# Mutating a nanobody against a MaoC-like dehydratase domain protein

The starting design was a 122-residue nanobody that sat across a surface made mostly of β-strands, with its CDR3 reaching toward neighbouring loops. Its target was a betaproteobacterial protein annotated as "N-terminal of MaoC-like dehydratase domain-containing protein", and the sequence here may be one domain of it.

Target: MRERDPARVDPVRMIECAYDVPTYLDYASVVSKDPQTLGLRKLESDNPFLYEYELATPIQVFGLETRRIAMASGALLAALDDVKPQTIAERLKIEEPIRDDAFKYMAMRVVHHTLEQVSGVKETINTVISLEVSTVITHPGKVLAGCSYRVNTF

Starting nanobody: EVQLLESGGGEVQPGGSLRLSCAASGFKLKFYRMSWYRQAPGKQREWVSVIFVSGVILYAESVKGRFTISRDNAKNTLYLQMSSLRAEDTAVYYCTSKLLFPLADPENYDYWGQGTLVTVKP

Residues are numbered sequentially along each chain, without an antibody numbering scheme. All structures were modelled, and every binding effect was predicted from them rather than measured.

In CDR1, K28 and K30 formed salt bridges with target E96, while F31 lay along target E96, P97 and I98. CDR2 covered a patch around target H113, L115 and F154, with framework residues W47 and V50 also meeting that phenylalanine. In CDR3, L99 and F101 rested against target I98 and M106, and E107 and Y109 engaged target R99. Each mutant was made from, and compared with, the best design so far, which I call the baseline.

## CDR3 and CDR1, around target R150 and I98

The first mutant changed L to E at position 100, where the leucine had hydrogen-bonded to target R150 through its backbone. In this binder, the mutation boosted predicted binding, and E100 joined the baseline. The glutamate kept the backbone bond and also lay against R150. Further along CDR3, L103 traded target L77 for target L50, and D105 lost contact with target K104. A polar side chain probably suited the surroundings of an arginine better than leucine did. No salt bridge appeared, so the gain cannot simply be assigned to charge pairing.

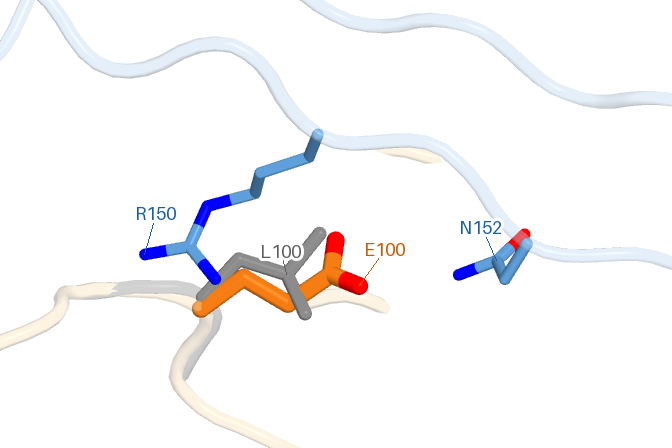
L to E at position 100 beside target R150 and N152, with the old side chain in gray, the new one in orange and target residues in blue. Here and below, any dashes link polar atoms that lie close in one sampled model; the text follows the consensus of the predictions, so the two can differ.

Next came L to P at position 103. The leucine had touched target L50, A72 and V136 and made a backbone hydrogen bond to target K104. With proline there, binding held steady, per the model, and the baseline kept its leucine. Proline only grazed target K104 and M106, but binder A104 gained a backbone bond to target N47 and contact with target L50, and binder D105 formed a salt bridge with K104. The neighbours seemed to make up for what was lost.

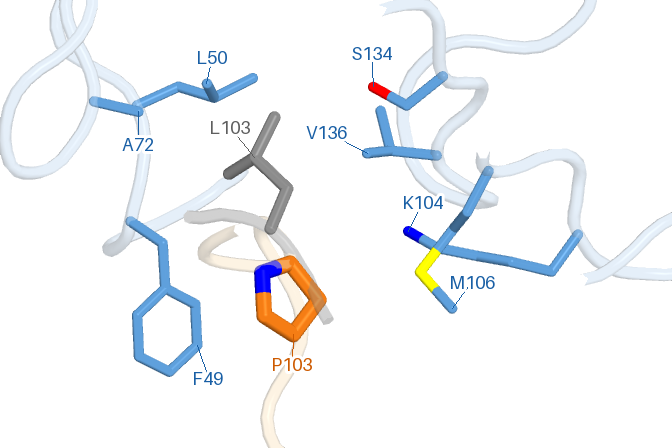
L to P at position 103, with target residues including L50, A72, K104 and V136.

In CDR1, F to L at position 31 replaced the ring that lay along target E96, P97 and I98. In the model, this appeared to leave the nanobody no better or worse at binding, so F31 stayed. Leucine still reached E96 and I98, though it missed P97, which suggested that an aromatic ring was not essential here.

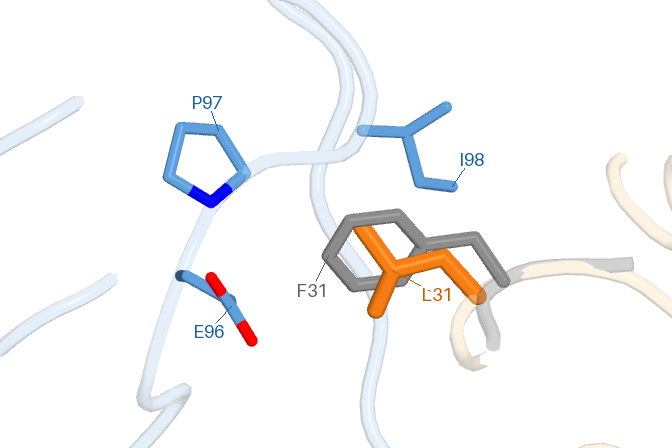
F to L at position 31, beside target E96, P97 and I98.

L to V at position 99 shortened a CDR3 side chain that had rested on target I98. The valine mutant was a weaker predicted binder than the baseline and was dropped. V99 lost I98 and only brushed target M106, while binder L103 came away from target L50 and A72. Valine is hydrophobic too, but it branches close to the backbone and probably lacked the reach for this patch. New contacts at binder A104 and D105 apparently did not compensate.

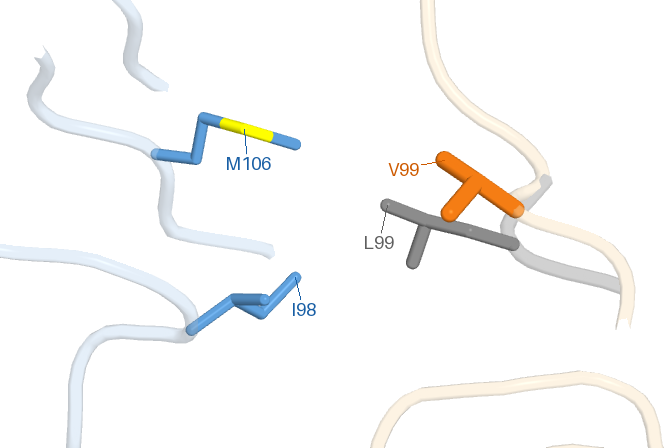
L to V at position 99, beside target I98 and M106.

E to P at position 100 removed the glutamate that leaned on target R150 and bonded to it through the backbone. Against the target, this mutant was predicted to perform worse than the baseline, so E100 remained. Proline preserved the backbone bond and met target M108, but binder F101 lost target S134 and binder P102 lost target E132. Its restricted backbone may have pulled the following residues off the strand, and it also gave up the polar side chain beside R150.

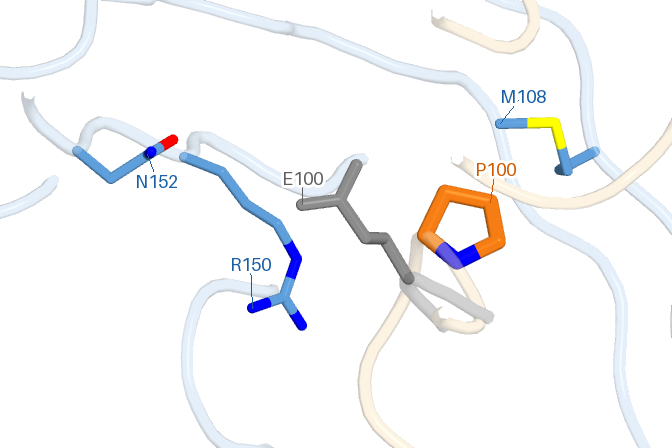
E to P at position 100, with target M108, R150 and N152.

## CDR2 and CDR1, around target H113 and E96

F to L at position 52 altered the CDR2 residue that contacted target H113, N126 and F154. For predicted binding, the mutation was very harmful, and it was discarded. Leucine retained N126 and F154 but lost H113, and the hydrogen bond from binder S54 to that histidine went too. A new bond from binder E100 to target N152 did not rescue it. The broad, flat phenyl ring likely spanned this patch and held CDR2 where the serine could make its bond.

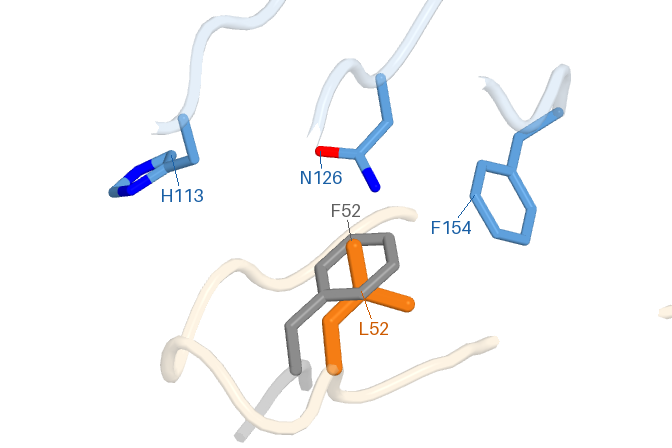
F to L at position 52, with target H113, N126 and F154.

F to Q at position 31 put an amide in place of the ring covering target E96, P97 and I98. In this binder, the change did not appreciably alter predicted binding, and it was not carried forward. Glutamine hydrogen-bonded to the backbone of E96 and P97 while staying against I98. Those polar bonds plausibly stood in for the lost ring contact.

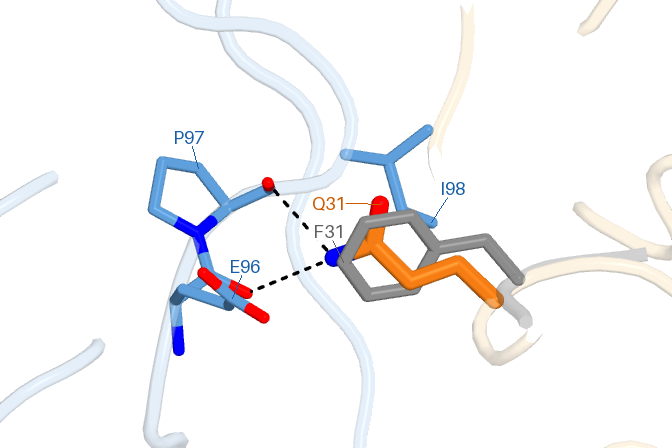
F to Q at position 31, beside target E96, P97 and I98.

The next mutant tried V to S at position 56, where valine had sat against target H113 and L115. Binding stayed about level, per the model, and V56 was retained. Serine made only faint contact with either residue, but binder F52 picked up L115 and binder R33 hydrogen-bonded to target N152. Nearby residues seemed able to cover for the valine.

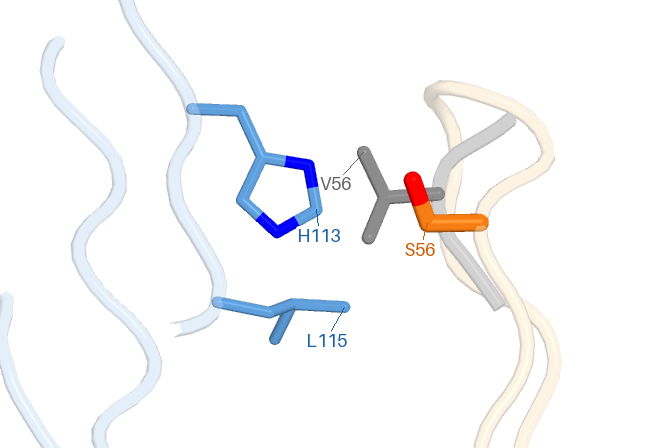
V to S at position 56, beside target H113 and L115.

I to V at position 57 trimmed a residue that only skimmed target L115. The modelled nanobody appeared neither better nor worse at binding, and the baseline was unchanged. Valine skimmed L115 in the same way, so the missing methyl group had probably contributed little.

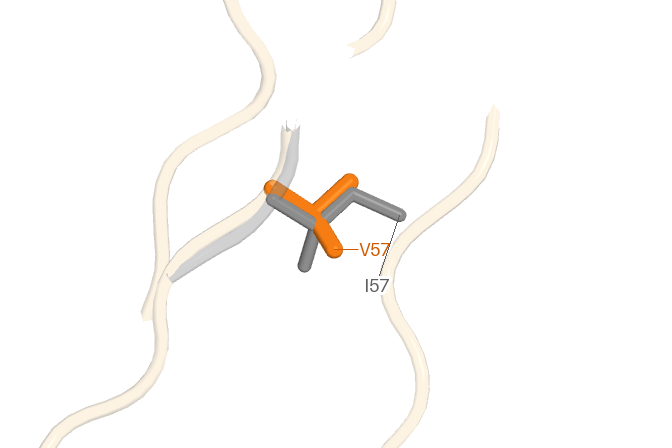
I to V at position 57, with no target residue close enough to be drawn.

## Across the CDRs, at target R150, I98 and H113

E to R at position 100 reversed the charge of the residue that lay against target R150 and shared a backbone hydrogen bond with it. The arginine mutant was a far weaker predicted binder than the baseline and was set aside. It could not be placed reliably on the target, so there were no new contacts to interpret. Crowding and repulsion between two long, positive side chains would be a reasonable guess at the cause.

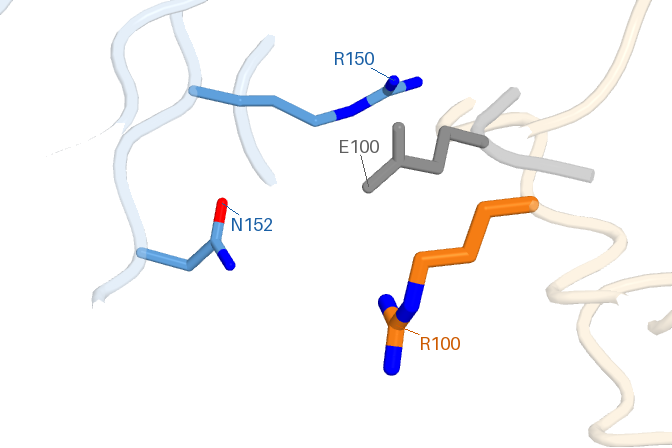
E to R at position 100, with target R150 and N152.

F to V at position 31 put a short, branched side chain where the ring had met target E96, P97 and I98. Against the target, this mutant performed worse than the baseline in the prediction, and F31 again stayed. Valine held only I98, which binder Y32 now touched as well. Leucine and glutamine had both still engaged E96, so reach seemed to matter more here than hydrophobicity.

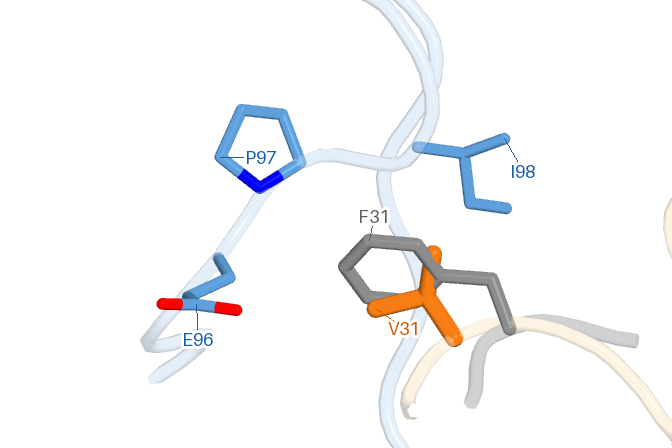
F to V at position 31, beside target E96, P97 and I98.

S to N at position 54 enlarged the residue that touched and hydrogen-bonded to target H113. For computed binding, this was harmful, and serine was kept. Asparagine made the same kinds of contact with H113, so the contacts did not explain the drop.

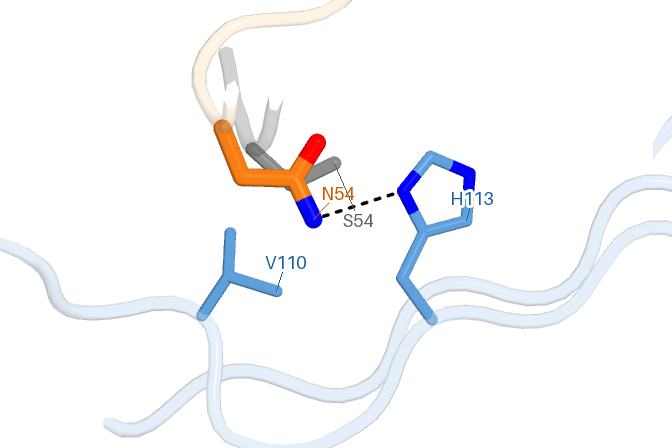
S to N at position 54, beside target V110 and H113.

## CDR3, toward target F49 and E132

P to G at position 106 changed a CDR3 residue that had no consistent contact with the target. In this binder, the mutation improved predicted binding, and G106 was carried forward alongside E100. Glycine itself only brushed target F49, but the contacts around it shifted. Binder P102 gained target A72, and binder A104 gained target L50 and a backbone bond to target N47, while binder L103 let go of L50 and A72. Extra backbone freedom may have let the loop settle with less strain. Similar A104 contacts had appeared in mutants that brought no gain, so they were unlikely to be the whole explanation.

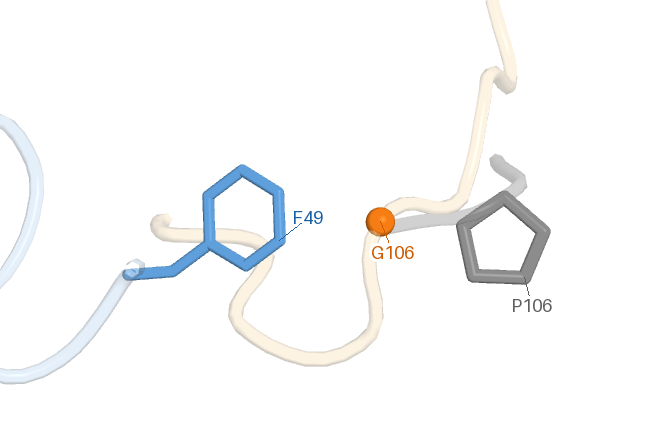
P to G at position 106 near target F49, with the old binder laid onto the new pose.

On that baseline came P to F at position 102, where proline had touched target A72, A75 and E132. Binding rose, per the model, and F102 entered the baseline. Phenylalanine kept A72 and E132, gave up A75, and extended to target L77, S134 and L144. It also made a backbone hydrogen bond to E132. Elsewhere, binder F101 gained target A107 and binder V53 gained target V110, while binder L58 lost target T124. The ring probably filled a largely hydrophobic space beyond proline's reach. Replacing proline also restored a backbone NH able to donate a hydrogen bond, and this mutant could not separate the two effects.

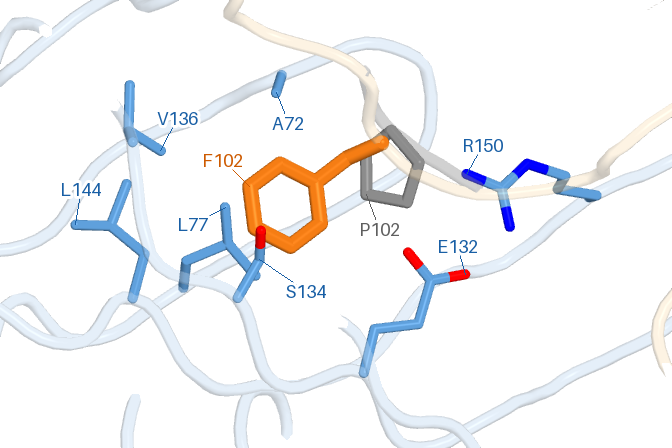
P to F at position 102, with target residues including A72, L77, E132, S134 and L144.

## Along the strand from target R150 to F154

R to K at position 33 swapped a CDR1 residue that had lightly touched target N152 and F154. In the model, it appeared to leave binding no better or worse, so R33 stayed. Lysine made no lasting contact with the target, which suggested that the arginine's marginal contacts were worth little.

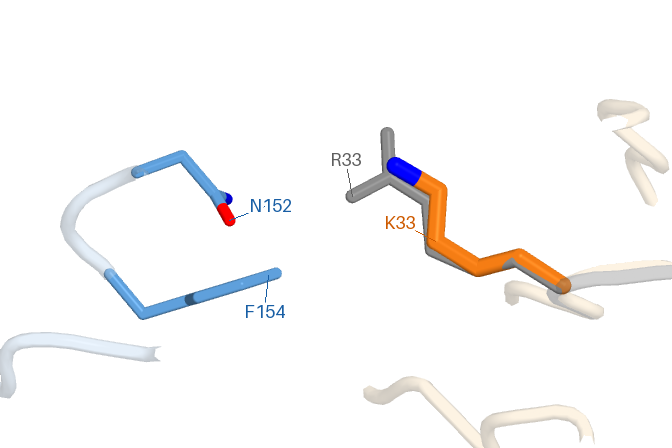
R to K at position 33, with target N152 and F154.

E to Q at position 100 neutralized the glutamate, which in this baseline only grazed target M108, E132 and R150. The glutamine mutant was a predicted binder comparable to the baseline, and E100 was retained. Glutamine made the same light contacts. At least with F102 and G106 present, the negative charge seemed dispensable, and a polar side chain of similar shape was enough.

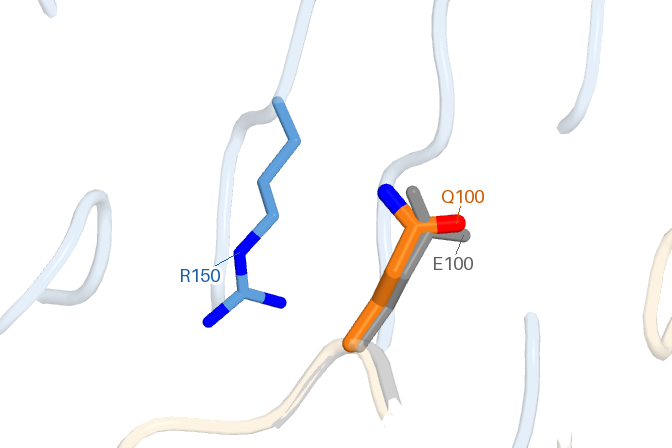
E to Q at position 100, beside target R150.

## The interface as a whole

The best design combined L to E at position 100, P to F at position 102 and P to G at position 106, all in CDR3. It was predicted to bind far better than the starting nanobody, and its interface was modelled with confidence.

Final nanobody: EVQLLESGGGEVQPGGSLRLSCAASGFKLKFYRMSWYRQAPGKQREWVSVIFVSGVILYAESVKGRFTISRDNAKNTLYLQMSSLRAEDTAVYYCTSKLEFFLADGENYDYWGQGTLVTVKP

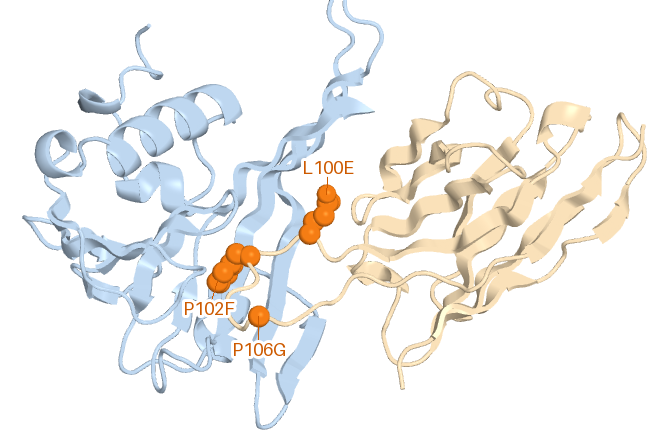
The final complex, with the target in pale blue, the binder in pale orange and the side chains that differ from the start as orange spheres.

The predictions favored a binder that laid large hydrophobic side chains across this target's strands. Binder F52 spanned target H113, N126 and F154, binder L99 reached target I98 and M106, and binder F102 lay among target A72, L77 and L144. Binder F101 also made broad contact, and salt bridges tied binder K28 and K30 to target E96 and binder D105 and E107 to target K104, although none of these was tested by mutation.

Around that core, the predictions favored serine over asparagine at binder position 54, glutamate or glutamine at 100, and glycine over proline at 106. Position 31 accepted phenylalanine, leucine or glutamine, all long enough to engage target E96. Positions 33, 56, 57 and 103 each tolerated the one substitution tried. The changes to avoid were, above all, arginine at 100 beside target R150 and loss of the ring at 52, followed by proline at 100 and a short valine at 31 or 99.